A phenylalanine sits on a strand of the bacterial toxin HigB-2, in a site that also takes in a loop and a helix rich in leucine and valine. An 87-residue minibinder addresses this site with two helices.

The target sequence is: MRFVETPIFTKEVRDLLADDEYRSLQLALLLRPEQGAVIPGSGGLRKLRWGVGGRGKRGGLRVIYYWAAEEEIFYMLFVYPKNVQEDLTPAQLRVLGRLVREEFK

The starting binder is: SESDRRFLMLVIQLFYLIARRMLERIREAKRRGMSREERRKLVERYKKQMKPAFDFVLEELPDPADKEELRKAYRKFMKEFREEVKQ

Folding the sequences together gives this model.
Amino acid sequence: MRFVETPIFTKEVRDLLADDEYRSLQLALLLRPEQGAVIPGSGGLRKLRWGVGGRGKRGGLRVIYYWAAEEEIFYMLFVYPKNVQEDLTPAQLRVLGRLVREEFK
Amino acid sequence: SESDRRFLMLVIQLFYLIARRMLERIREAKRRGMSREERRKLVERYKKQMKPAFDFVLEELPDPADKEELRKAYRKFMKEFREEVKQ
């Protein structure tokens, strides 16, 4: 199993998680690749809620990823704190999901 | 809008990853002795594969400035493909 990060994800995850916390996130995905709920209408993008234990009392993170089961690759697309106001629209998520499926299937 | 901006950034990053994978495959093929002509055919296949997805995404960006930013990124990827098969 392999993780492929976008440059934006790499930058954001470094800002939001310590190295050992990110390893814990990766391990959780390795054990349960499909634990993030499929975003309806996205064509298979998943949204994972991730608690930031030991960091504080703020809300957790949201991780947008695609699990390419046949390739055994996690495409780590975006990570953001819960307090960020605006999520992608369903149409925008559908476009992202279509792009990933068509280019990696 | 903030969601449109986030969407644009994600799409550009996703095309970056796709193009990087394709370029790595072309570079590996060159190292394994694939001819320049065969590598050019592979590049054309990759470009044909990416074009419909690019056009679809472009239609989903309402702001002309965002469309142009996506076009600039796409032209950069296409230039990298062309440079990879000049030798």

Nothing here is measured: every structure and every outcome is computed. Each trial makes one mutation in the parent, meaning the best binder so far.

The first trial is R6A, in the binder's first helix, where arginine rests against target F78 and L88. With this mutation, the target is predicted to find the binder a looser partner. No reliable pose emerges, but alanine is probably too short to cover those two residues.

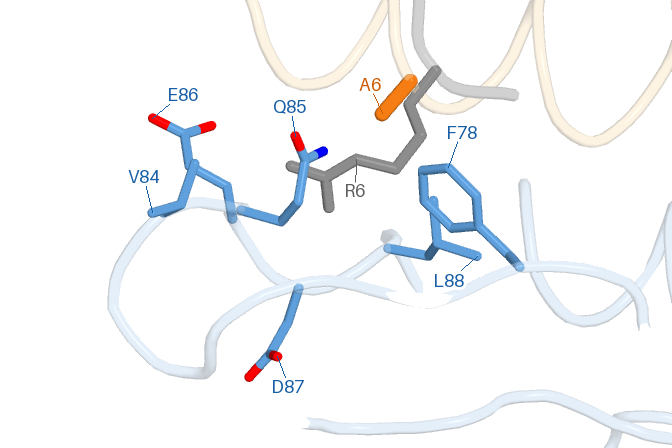
R6A beside target F78 and L88, with the old side chain gray, the new one orange and target residues blue. Throughout, dashed lines are the polar contacts of just the one model drawn; a bond that most other predictions lack is treated as absent in the text.

L14D replaces a first-helix leucine that touches target L77, L99 and V100. The variant shows a large predicted loss of affinity. Its placement is uncertain, though the likely cost is putting a charge among hydrocarbon side chains, away from water.

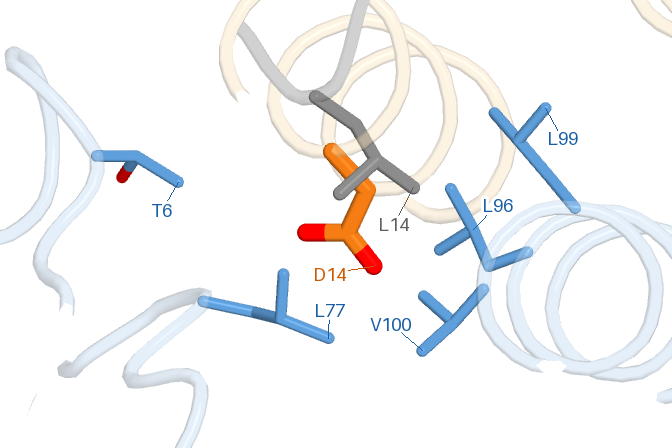
L14D laid onto the parent's pose, near target L77, L99 and V100.

Next door, Q13Y changes a glutamine lying against target T6 and I8. It leaves predicted binding about the same. Tyrosine keeps T6 and trades I8 for P7, while binder Y16 loses P7, so the gains and losses may cancel.

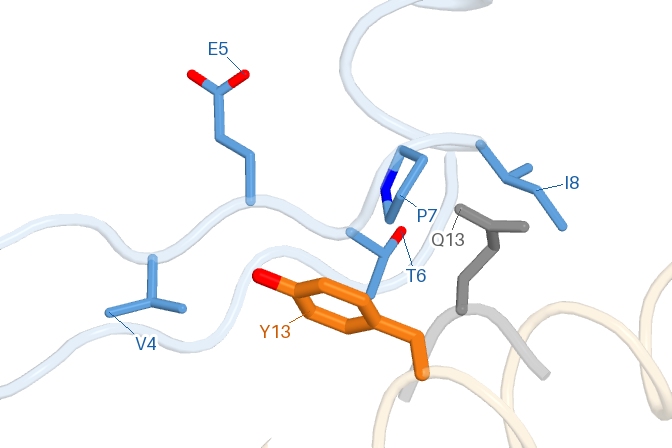
Q13Y beside target T6, P7 and I8.

V57Y is in the binder's second helix, where valine meets target V95. Build it in, and the expected result is a looser partnership. There is no dependable pose to inspect, but the ring may be too bulky for this spot.

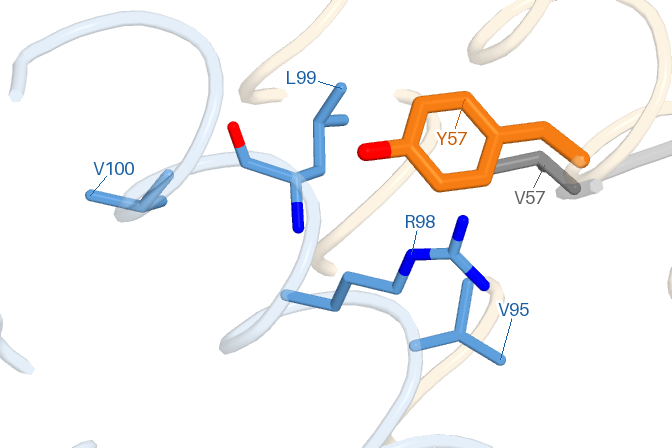
V57Y laid onto the parent's pose, near target V95, R98 and L99.

Back in the first helix, I18L reshapes a side chain touching target L99, E103 and F104. Predicted affinity is roughly level. Leucine keeps the first two contacts, which suggests that either branching pattern will serve. The starting design remains the parent.

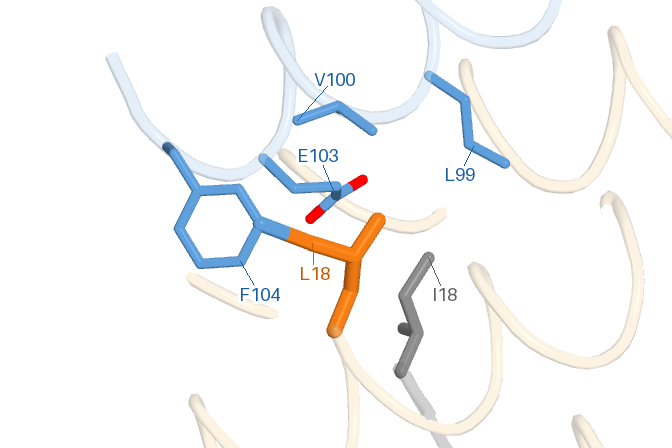
I18L beside target L99, E103 and F104.

D4L removes an aspartate, early in the first helix, that hydrogen-bonds to target Q92. It greatly weakens predicted binding, and the complex cannot be placed with confidence. Leucine cannot make that bond, and it also lacks the negative charge that often stabilizes the start of a helix. Either could contribute.

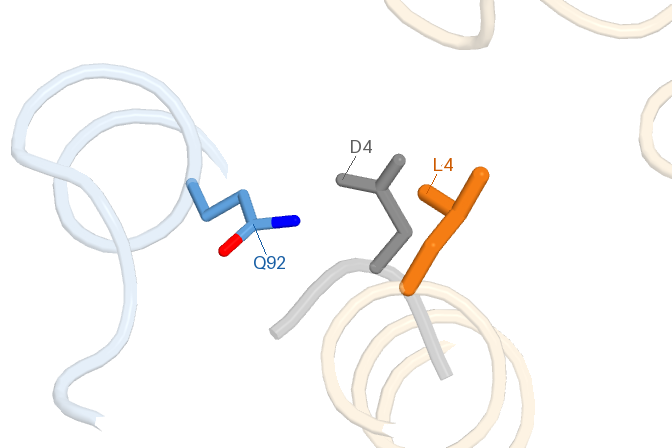
D4L beside target Q92.

E2I replaces a glutamate at the tip of the same helix that only grazes target E86. Given this mutation, the target is predicted to gain a tighter partner, and the variant becomes the parent. Isoleucine settles against target F78 and L88, and backbone hydrogen bonds join binder I2 to target D87 and binder S1 to target Q85. Swapping an acid for a hydrophobic group plausibly helps the tip approach this acidic loop. Binder R6 also gains a salt bridge to target E12. Binder D4 loses its bond to target Q92, so that bond alone is unlikely to explain the D4L result.

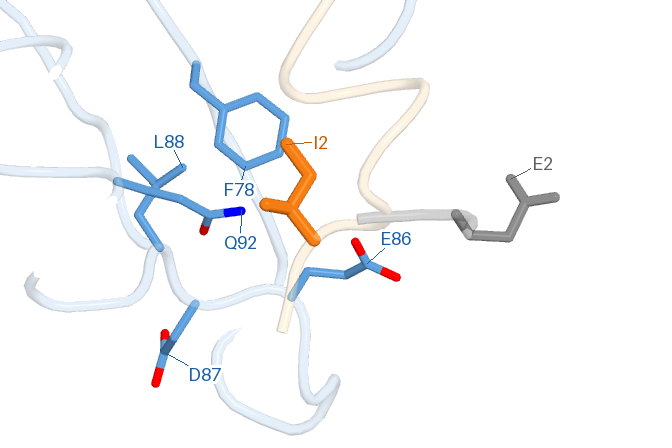
E2I near target F78, D87 and L88, with the old binder laid onto the new pose.

I2F puts a ring in place of that isoleucine against target F78 and L88. The variant comes out about even in predicted affinity. Phenylalanine touches both residues but drops the backbone bond to target D87, so the hydrophobic contact may be what counts. The parent keeps I2.

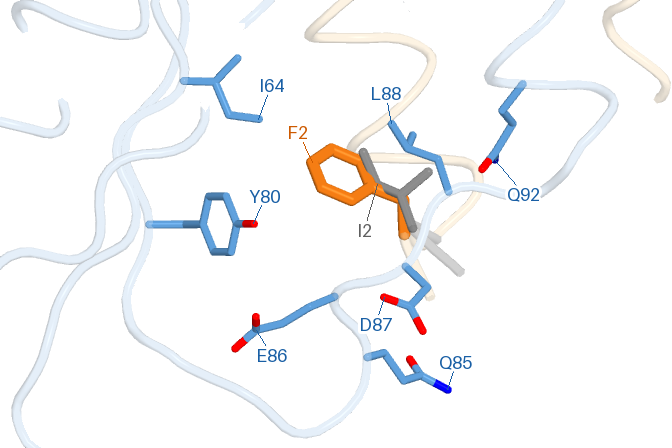
I2F near target Y80, D87 and L88, with the old binder laid onto the new pose.

A53K lengthens a second-helix alanine that scarcely reaches target R98 and L99. It greatly strengthens predicted binding and joins E2I in the parent. Lysine lies along target L99 and hydrogen-bonds to the backbone of R98, L99 and R101. Carbonyl oxygens near the end of a helix often lack partners, so a long side chain with a positive tip probably suits this end of the target's helix.

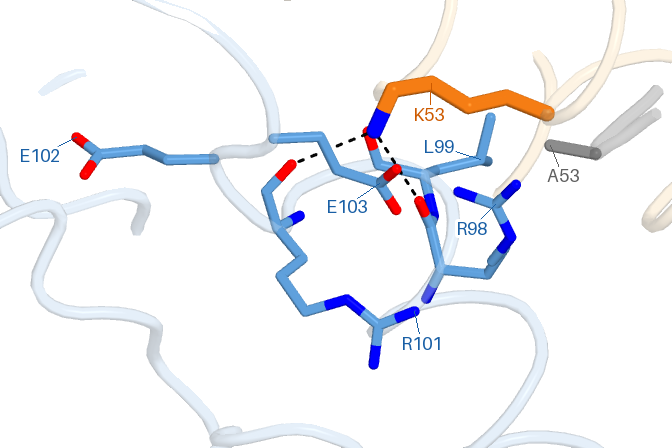
A53K beside target R98, L99, R101 and E102.

F7T shrinks a first-helix phenylalanine that spans target L88, Q92, V95 and L96. With threonine there, the binder is expected to be a much looser partner. The new residue reaches only Q92, forming a hydrogen bond. The pose shifts, and binder I2 leaves target F78 and L88. One polar contact apparently cannot replace the ring's broad hydrophobic surface.

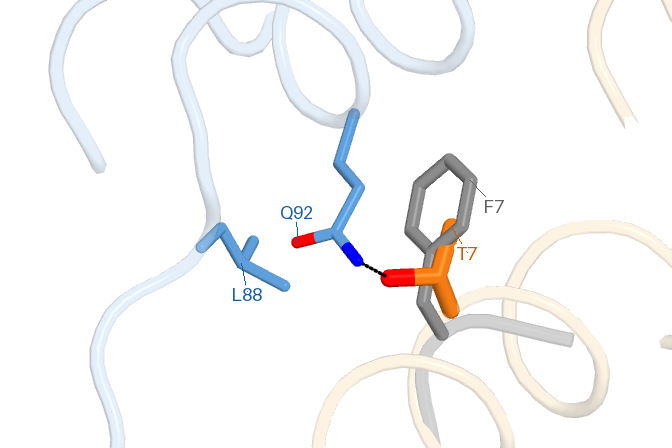
F7T near target L88 and Q92, with the old binder laid onto the new pose.

R6W revisits the arginine that now pairs with target E12. The variant brings a predicted gain in affinity and is carried forward. The pose shifts, and tryptophan spreads across target F78, Y80, V84, E86 and L88. Binder M9 picks up target F78 and binder D4 regains target Q92, while binder I2 gives up F78 and L88. A broad ring between strand and loop seems to be worth more than the salt bridge.

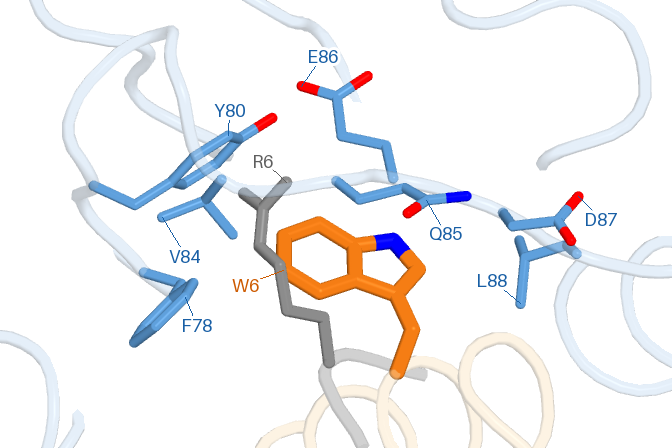
R6W near target F78, Y80, V84 and L88, with the old binder laid onto the new pose.

W6F trims the ring that covers this strand and loop patch. It leaves predicted binding essentially unchanged. Phenylalanine loses target V84 but holds F78, Y80, E86 and L88, so a single ring seems sufficient. The parent keeps W6.

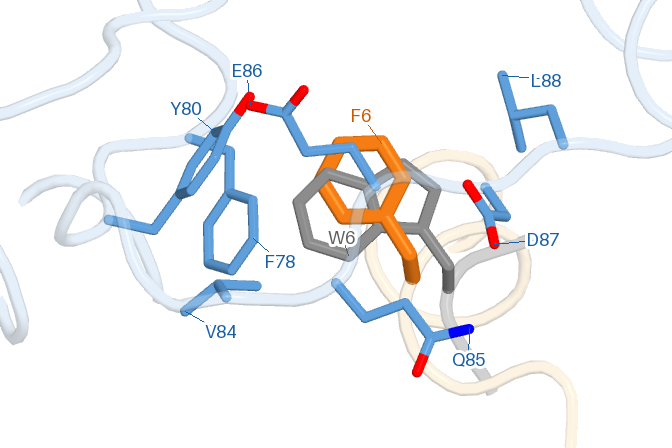
W6F beside target F78, Y80, V84 and L88.

S3Q extends a first-helix serine that touches target D87. The target is predicted to hold this variant about as well as the parent. Glutamine makes the same contact, and binder W6 adds a hydrogen bond to the backbone of target E86. That bond may do little more than replace one with water.

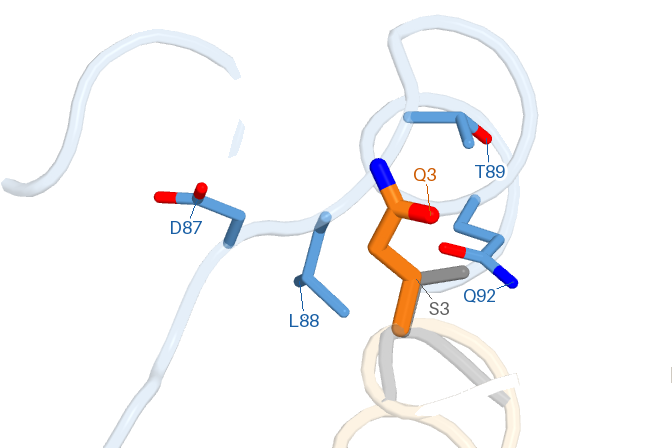
S3Q beside target D87, L88 and T89.

W6T puts a small polar residue where tryptophan meets target F78, Y80, V84, E86 and L88. The result is a predicted loss of affinity. Threonine retains only L88. Together with R6A, this suggests that position 6 needs enough bulk to reach across the patch.

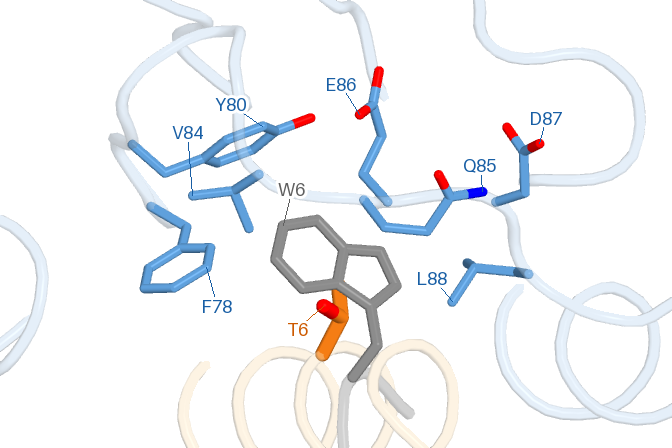
W6T beside target F78, Y80 and L88.

P52G changes a second-helix proline that has no consistent contact with the target. It makes little difference to computed binding. Glycine makes no lasting contact either, presumably because the position lies outside the interface.

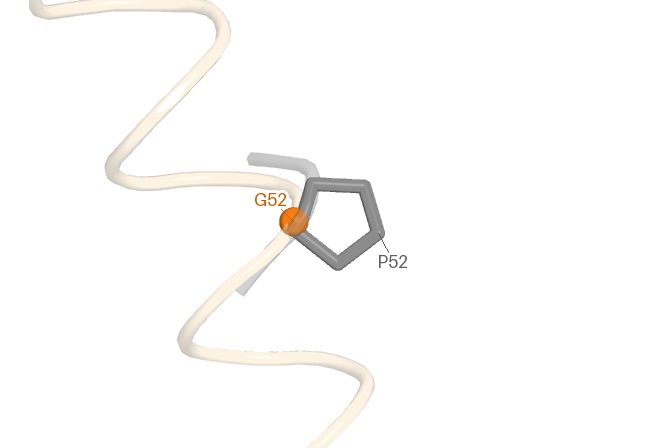
P52G, with no target residue close enough to draw.

Q13A shortens the glutamine that now hydrogen-bonds to target T6 and touches T6 and I8. With alanine in place, the binder is predicted to be much the same partner. It still touches T6, without the bond. Since tyrosine is also tolerated in an earlier parent, this side chain probably contributes little.

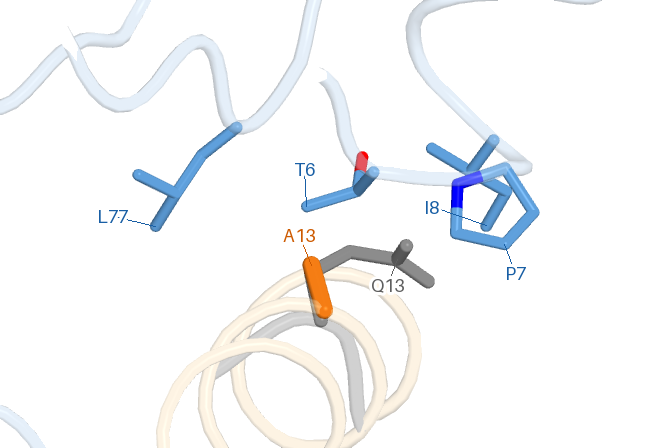
Q13A beside target T6, P7 and I8.

F7K introduces a charge where phenylalanine now contacts target L88, Q92 and V95. It sharply weakens predicted binding. Lysine touches target E86, L88 and Q92 and bonds to the backbone of D87, but misses V95. As with threonine, the likely problem is lost hydrophobic cover on the target's helix.

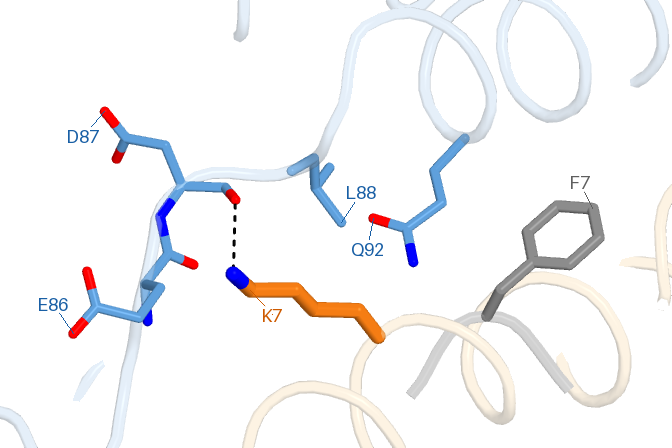
F7K near target E86, D87, L88 and Q92, with the old binder laid onto the new pose.

The best design carries E2I, R6W and A53K. Its interface is confidently modelled, and it is predicted to bind far better than the starting binder.

Its sequence is: SISDRWFLMLVIQLFYLIARRMLERIREAKRRGMSREERRKLVERYKKQMKPKFDFVLEELPDPADKEELRKAYRKFMKEFREEVKQ

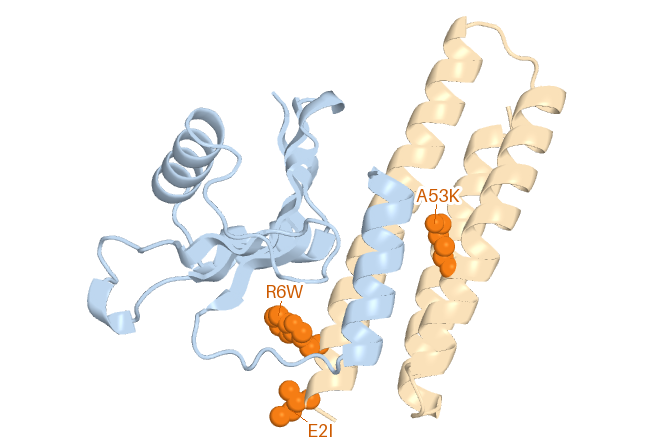
The final complex, with the target pale blue, the binder pale orange and the side chains that differ from the start as orange spheres.

The predictions favor a hydrophobic face on the binder's first helix: tryptophan or phenylalanine at position 6 for target F78, Y80 and L88, phenylalanine at 7 for target L88 and V95, and leucine at 14 for target L99 and V100. Aspartate is strongly preferred to leucine at 4. Isoleucine or phenylalanine suits position 2, although that evidence predates W6, which takes over its contacts. On the second helix, the predictions favor lysine at 53, which in the final model lies on target L99 and forms a salt bridge with target E102.

Binder positions 3, 13, 18 and 52 tolerate the mutations tried. The changes to avoid, as predicted here, are a small side chain at 6, a polar or charged one at 7, an acid at 14 and a bulky ring at 57.